# Nanobody design against a Porphyromonas macacae HMA domain

The target is the HMA domain-containing protein from Porphyromonas macacae.

Target sequence: MEQKEFTVKGMMCEGCSGAVERVVSSLSGVQKARVILKEALLIVDYNPQTVSPESIARAVSDAGYEMIL

Starting nanobody, numbered sequentially along the chain: QVQLVESGGGLVQPGGSLRLSCAASGSIADYVITGWYRQAPGKQRELVAHIQDGVSTNYADSVKGRFTISRDNAKNTVYLQMNSLKPEDTAVYYCNEEVFVRDPLTGRIQREDDSWGQGTQVTVSS

A model of the two together, with the target as the first chain:
Amino acid sequence: MEQKEFTVKGMMCEGCSGAVERVVSSLSGVQKARVILKEALLIVDYNPQTVSPESIARAVSDAGYEMIL
Amino acid sequence: QVQLVESGGGLVQPGGSLRLSCAASGSIADYVITGWYRQAPGKQRELVAHIQDGVSTNYADSVKGRFTISRDNAKNTVYLQMNSLKPEDTAVYYCNEEVFVRDPLTGRIQREDDSWGQGTQVTVSS
Repeated sequence: MEQKEFTVKGMMCEGCSGAVERVVSSLSGVQKARVILKEALLIVDYNPQTVSPESIARAVSDAGYEMIL
Repeated sequence: QVQLVESGGGLVQPGGSLRLSCAASGSIADYVITGWYRQAPGKQRELVAHIQDGVSTNYADSVKGRFTISRDNAKNTVYLQMNSLKPEDTAVYYCNEEVFVRDPLTGRIQREDDSWGQGTQVTVSS
């Protein structure tokens, strides 16, 4: 398990952080995802052998936001 | 250690209301997220609602429009107002506090261990 923080742009609405958290948490290999809205950060606990930061970024992009690697 | 104390559970008829309270001892942290989770018999614990910075709220779809999470900073207490209760809301409700601290050497934000309350039973039955 690794814990990493990623910048996510575009979370400007109420509920945006919840949408990002839900889509990332649904990925296989992600144990927990939490957005710190004031920092525009996504904190993810994940298994790097099952899921990659690139896959997480794709899920965030599909939800309409931009994760910076 | 931070202690979380839940109260306000009980037995209520369908359509009724309850207000749960979660009193915290106050954490020293850069960010604190307080939430309510519930676990029905035979099911996994699920998020009901959480609140960040006293104003940023998120709800499970099953409770939107019926439940309201709020925070009283003076009392360091988080409330869950539950209206229009249904038998499906029957569960043990747990308060959770997630704490995040910025490492001054690296500048990175890290999650500390979660704190959980003991749970309060909510039963919705005619």

Nothing here was measured: the structures and all effects on binding are computed predictions.

1. The binder mutations Y31T and F100Y together leave the score about level, and the starting design remains the running best. In CDR1, Tyr31 lies against target Ile36, Lys38 and Glu39 and hydrogen-bonds to Glu39, whereas threonine reaches only Ile36. In CDR3, Tyr100 keeps the phenylalanine's contacts with target Arg34 and Ile36 but loses Ile43. New bonds from binder Asp30 and Asp53 to target Lys38 may offset these losses.

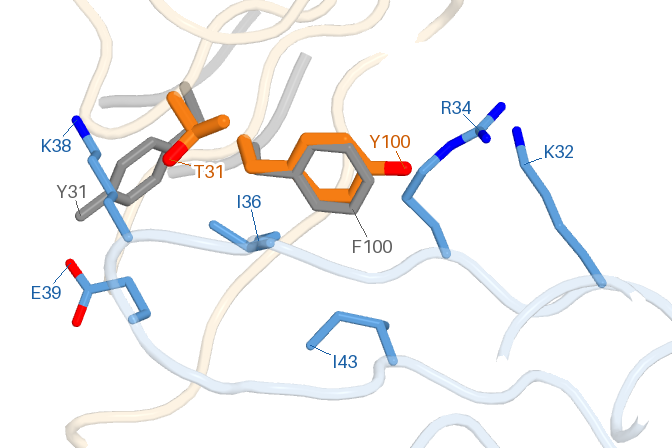
F100Y and Y31T near target Arg34, Ile36, Lys38, Glu39 and Ile43, with old side chains gray, new ones orange and target residues blue. These views use one predicted model apiece and draw its polar contacts as dashes; some don't hold up in repeat predictions, and the text doesn't count them.

2. N58G with Q110M makes no appreciable difference to the calculation, and neither is kept. Asn58 in CDR2 only grazes target Ser17, Gly18 and Glu21, so glycine gives up little. Met110 in CDR3 settles against target Gln3, which the glutamine merely brushes. Elsewhere, polar contacts are traded, with binder Ser56 gaining a hydrogen bond to target Glu14 and binder His50 losing one to Glu21.

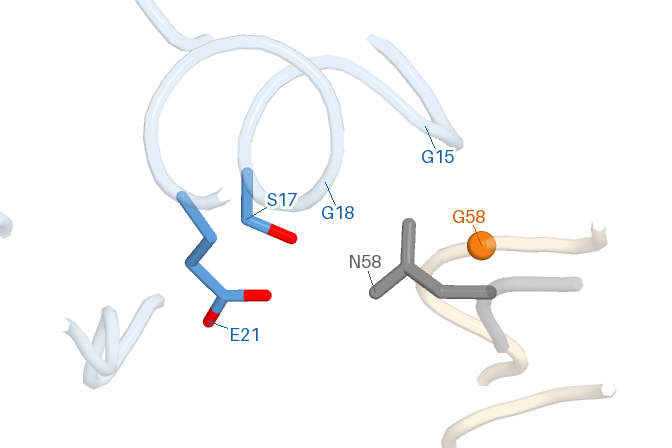
N58G beside target Gly15, Ser17, Gly18 and Glu21.

3. S56E and E98H are predicted to impair binding severely. The variant cannot be placed reliably, so only the old contacts guide us. Glu98 in CDR3 forms salt bridges with target Lys32 and Arg34, which a mostly neutral histidine is unlikely to replace. Ser56 in CDR2 lightly touches target Ser17 and Leu37, and a glutamate there might be repelled by nearby Glu14. Either mutation could be responsible.

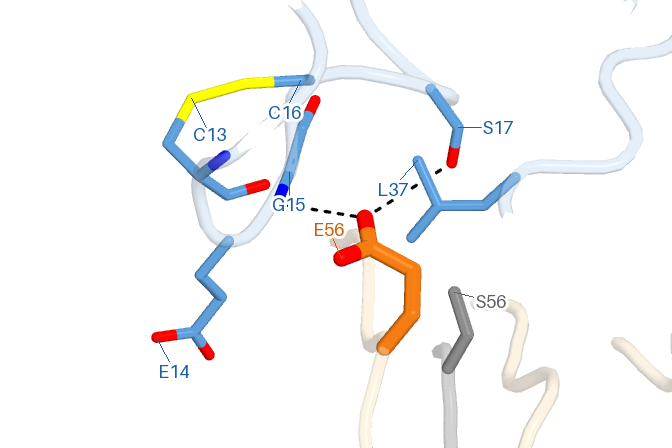
S56E with target Glu14, Ser17, Leu37 and their neighbors.

4. The combination Y31R, N58H and E98D is inferior by the score, and again no dependable pose emerges. Binder Asn58 has little contact to lose. Arginine at 31 would put a positive charge where the tyrosine ring meets target Lys38, while aspartate at 98 keeps the charge but shortens the reach toward target Lys32 and Arg34. Both are plausible costs.

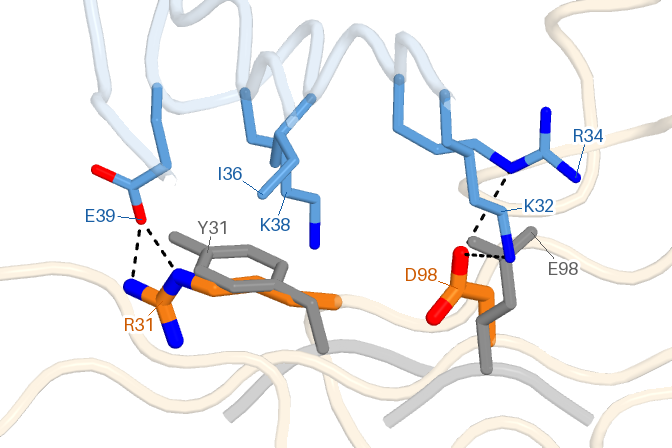
Y31R and E98D with target Lys32, Arg34, Ile36, Lys38 and Glu39.

5. Q110Y, R111Y and E112S, all in CDR3, are predicted to stabilize the complex, and this variant becomes the running best. Arg111 pairs with target Asp45 but also presses against the like-charged Lys32. Tyrosine gives up both interactions and keeps the backbone hydrogen bond to target Gln3. Tyr110 only skims Gln3, and position 112 has no lasting contact before or after. Relief of repulsion may explain the gain, though no mutation is isolated. It comes despite binder His50 losing hydrogen bonds to target Glu21 and Arg34, and binder Asp114 losing its salt bridge to Lys32.

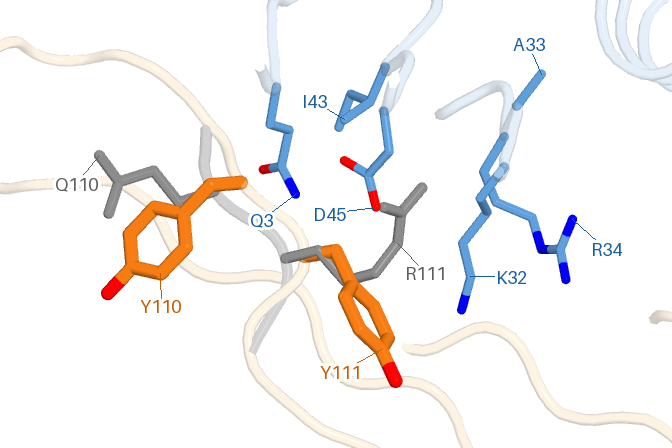
R111Y and Q110Y near target Gln3, Lys32, Arg34 and Asp45.

6. The calculation strongly disfavors F100E with R108H, and finds no convincing pose. Binder Phe100 covers target Ile36, Ile43 and Arg34, a largely nonpolar patch on the strands where burying a carboxylate should be costly. Binder Arg108 rests on target Glu5 and forms a salt bridge with it, which histidine would probably weaken.

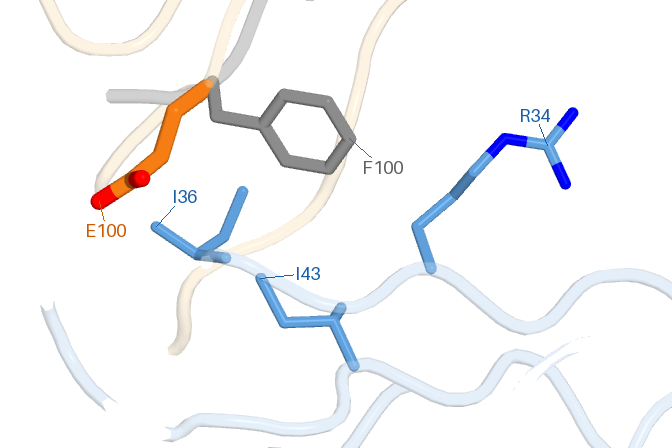
F100E with target Arg34, Ile36 and Ile43, the variant laid onto the earlier design's pose.

7. I33T, G107V and R108A are predicted to destabilize the complex greatly. Ile33 in CDR1 leans on target Arg34, and the smaller, more polar threonine loses that contact. Ala108 hardly reaches target Glu5, so the arginine's packing and salt bridge both go, while position 107 stays clear of the target. Binder Gln52 also loses its hydrogen bond to the backbone of target Leu37. The cost may be shared among these losses.

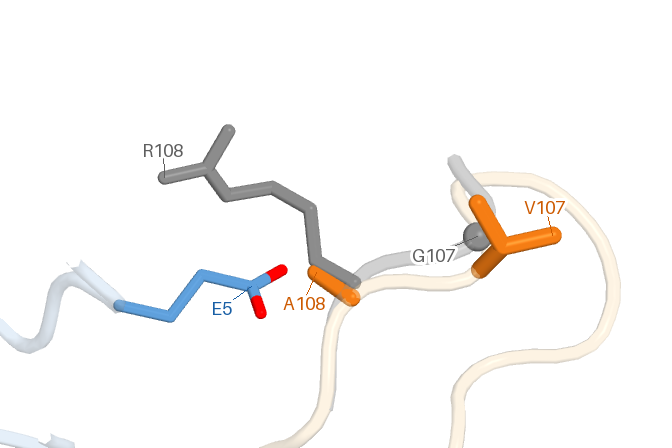
R108A and G107V near target Glu5.

8. With T57D and R108Y, the design is inferior by the score. In CDR2, Asp57 exchanges the threonine's packing on target Leu37 for contact with Ser17 and hydrogen bonds to Ser17 and the Gly18 backbone. Binder Asn58 also gains a bond to target Glu21. Tyr108 still lies against target Glu5 but cannot form the salt bridge. The added hydrogen bonds apparently do not make up for what is lost.

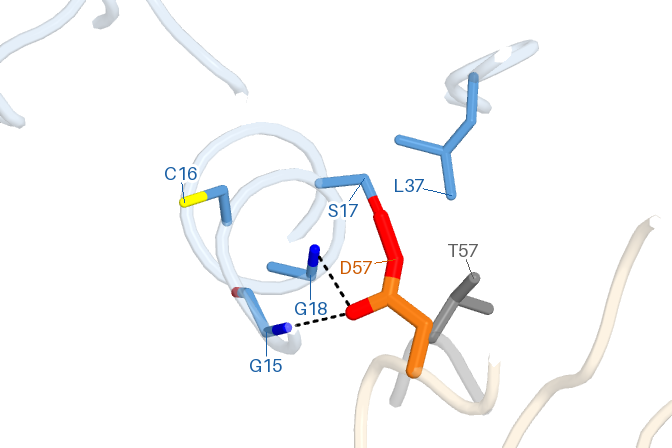
T57D beside target Ser17, Gly18 and Leu37.

9. T57W, N58K and G107K are heavily disfavored by the calculation. Trp57 lies on Ser17 and Glu21 of the target's helix instead of on Leu37. Lys58 approaches target Glu21 without forming a salt bridge, and Lys107 finds no partner. Both replacements of binder Thr57 give up the Leu37 contact, which may matter, but the contacts do not clearly account for so large a drop.

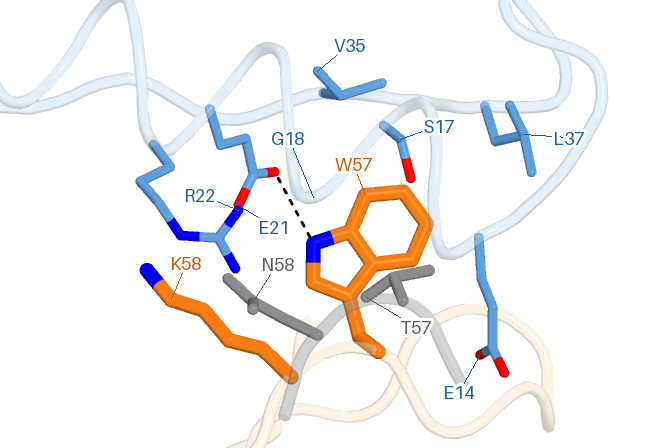
T57W and N58K with target Ser17, Glu21, Arg22 and Leu37.

10. The pair I28S and I109V is predicted to improve binding and is carried into the running best. Position 28 in CDR1 makes no stable contact with either side chain. Val109 in CDR3 keeps the backbone hydrogen bond to target Glu5 and the packing on Leu41 and Ile43, shedding only the contact with Glu39. Binder Asp53 gains a salt bridge to target Lys38. The smaller branched side chain may fit this nonpolar spot more comfortably, though Ser28 could contribute indirectly.

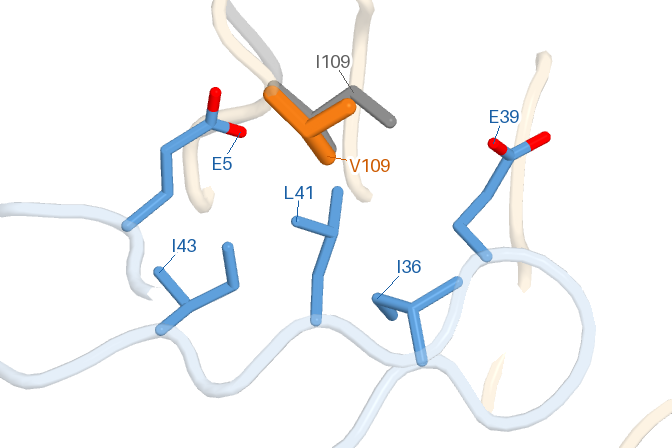
I109V among target Glu5, Ile36, Glu39, Leu41 and Ile43.

11. Q52A, L105S and Y111R give a design that is far inferior by the score. Gln52 in CDR2 hydrogen-bonds to the backbone of target Val35 and Leu37 and packs against Leu37, none of which alanine manages. The restored Arg111 regains its salt bridge to target Asp45 but sits near the positive charges of both Lys32 and Arg34. Binder position 105 stays off the interface. Lost backbone recognition and renewed repulsion are both likely contributors.

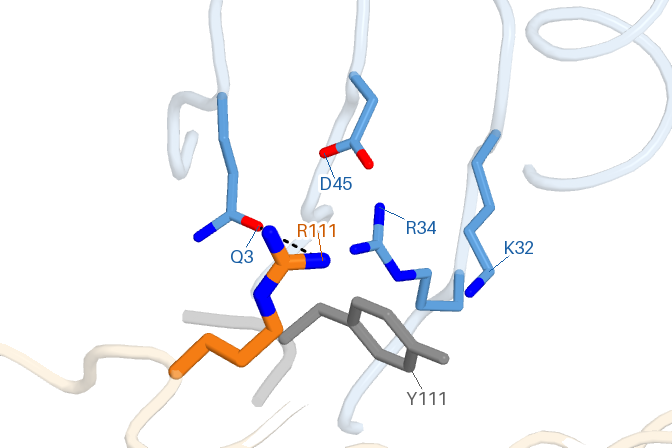
Y111R with target Gln3, Lys32, Arg34 and Asp45.

12. V99R and V101Y are favored by the calculation, and both join the running best. Neither CDR3 position holds a contact with the target before or after. Binder Ile33 now also touches target Ile36, while the salt bridge from binder Asp53 to target Lys38 disappears. These shifts do not explain the gain. Since the mutations flank binder Phe100, an effect on loop shape is conceivable.

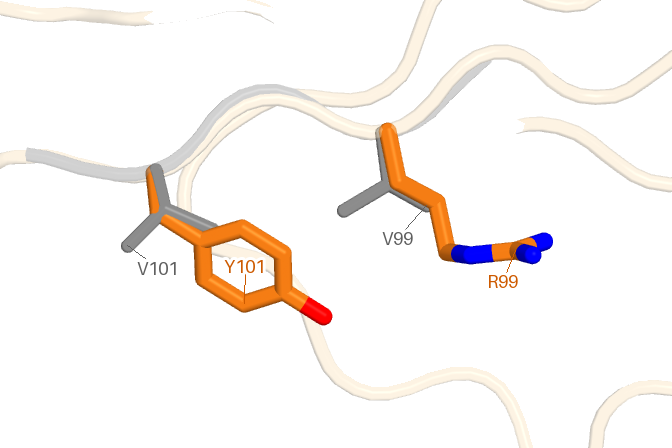
V99R and V101Y, with no target residue close enough to be drawn.

13. E98D with Y111H is predicted to impair binding sharply. Asp98 retains both salt bridges, to target Lys32 and Arg34, but loses the glutamate's packing against Arg34. His111 hydrogen-bonds to and lies on target Gln3, leaving Lys32, which the tyrosine touches in the running best. Binder Ile33, Gln52 and Arg108 each lose a contact too. The shorter side chains may shift the whole fit, and preserving the salt bridges is not enough in this variant.

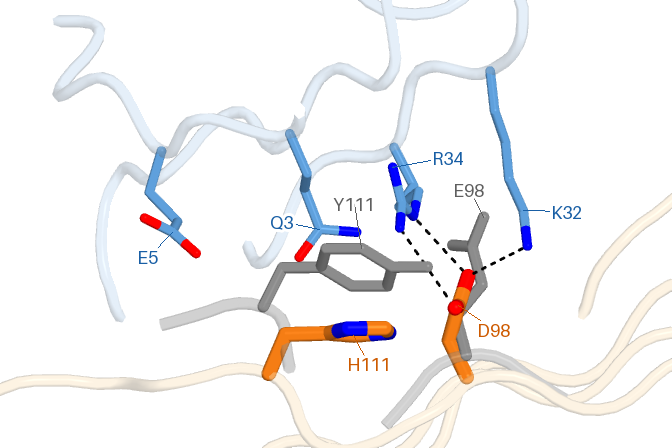
Y111H and E98D with target Gln3, Glu5, Lys32 and Arg34, the old binder laid onto the new pose.

14. A large destabilization is predicted for Y31S, I33D and N58S, with no trustworthy pose. In the running best, binder Tyr31 and Ile33 both cover target Ile36, Ile33 also meets Arg34, and binder Asn58 hydrogen-bonds to target Arg22. Aspartate might seem a good partner for Arg34, but it would replace nonpolar packing with a charge beside Ile36. Because threonine at 31 was tolerated in round 1, position 33 is the stronger suspect.

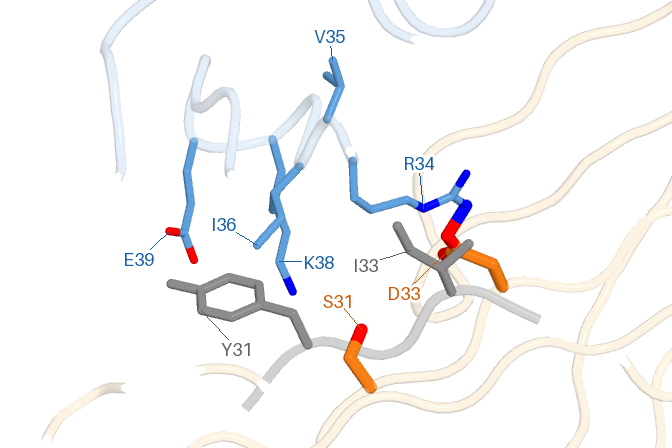
Y31S and I33D near target Arg34, Ile36, Lys38 and Glu39.

15. D53S and P104S leave predicted binding essentially unchanged and are not adopted. In CDR2, aspartate and serine at 53 each make only glancing contact with target Lys38, and position 104 in CDR3 has no persistent partner. Binder Tyr31 slips off Lys38 at no evident cost.

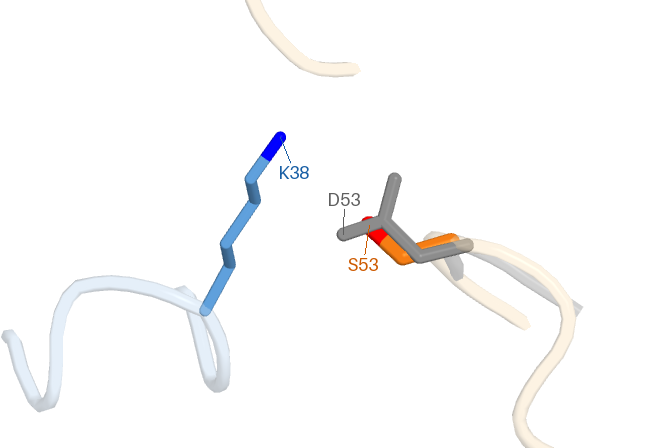
D53S beside target Lys38.

16. T34S with D53S is neither favored nor disfavored, so the running best stands. Binder position 34 stays away from the target, while Ser53 now rests on target Lys38 and binder Tyr31 again loses that contact. Two neutral results with Ser53 suggest that the acid is dispensable, consistent with a salt bridge that comes and goes between designs.

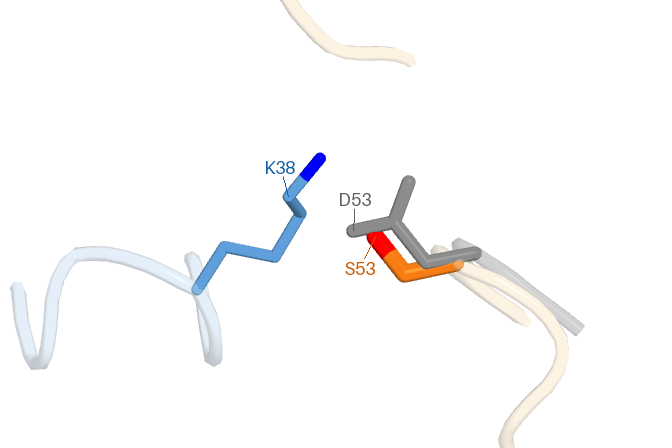
D53S next to target Lys38.

17. Q52I and E98D prove much inferior by the score. Isoleucine has no side-chain amide to bond with the backbone of target Val35 and Leu37, and it scarcely touches either residue. Asp98 again keeps its salt bridges but loses packing on target Arg34, and binder Ile33 lets go of target Ile36. Every variant that alters position 52 or 98 fares worse, although neither is ever changed alone.

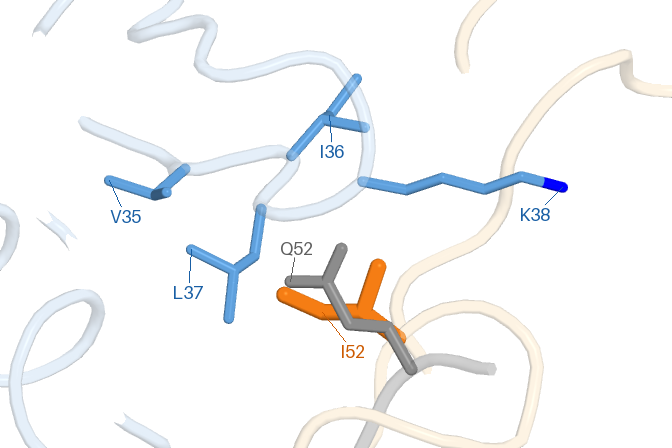
Q52I with target Val35, Ile36, Leu37 and Lys38.

The overall best is the design from round 12, carrying I28S, V99R, V101Y, I109V, Q110Y, R111Y and E112S. It is far superior to the start by the score, and its interface is predicted with confidence.

Final sequence: QVQLVESGGGLVQPGGSLRLSCAASGSSADYVITGWYRQAPGKQRELVAHIQDGVSTNYADSVKGRFTISRDNAKNTVYLQMNSLKPEDTAVYYCNEERFYRDPLTGRVYYSDDSWGQGTQVTVSS

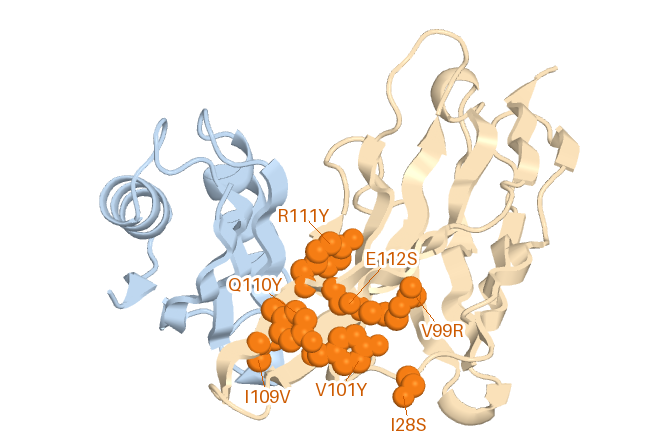
The final complex, with the target pale blue, the binder pale orange and side chains that differ from the start as orange spheres.

The predictions favor a binder that covers the target's strands with nonpolar side chains and places a few polar groups precisely. Binder Tyr31, Ile33, Phe100 and Val109 spread over target Arg34, Ile36, Leu41 and Ile43, with some latitude at 31 and room for tyrosine at 100. Position 52 appears to need glutamine's amide for the backbone of target Val35 and Leu37, and position 98 a full-length glutamate for target Lys32 and Arg34.

Around this core, binder residues 109 and 111 make backbone hydrogen bonds to target Glu5 and Gln3, with uncharged tyrosine the preferred side chain at 111. Binder Arg108 lies on target Glu5, binder Arg102 pairs with target Glu39, and the binder's small polar Ser56, Thr57 and Asn58 meet target Glu14, Gly18 and Arg22.

The calculations argue against acids at binder positions 33 and 100, a positive charge at 111, aspartate or tryptophan at 57, and replacing Gln52, Glu98 or Arg108. All these preferences are inferred from mutations made in groups.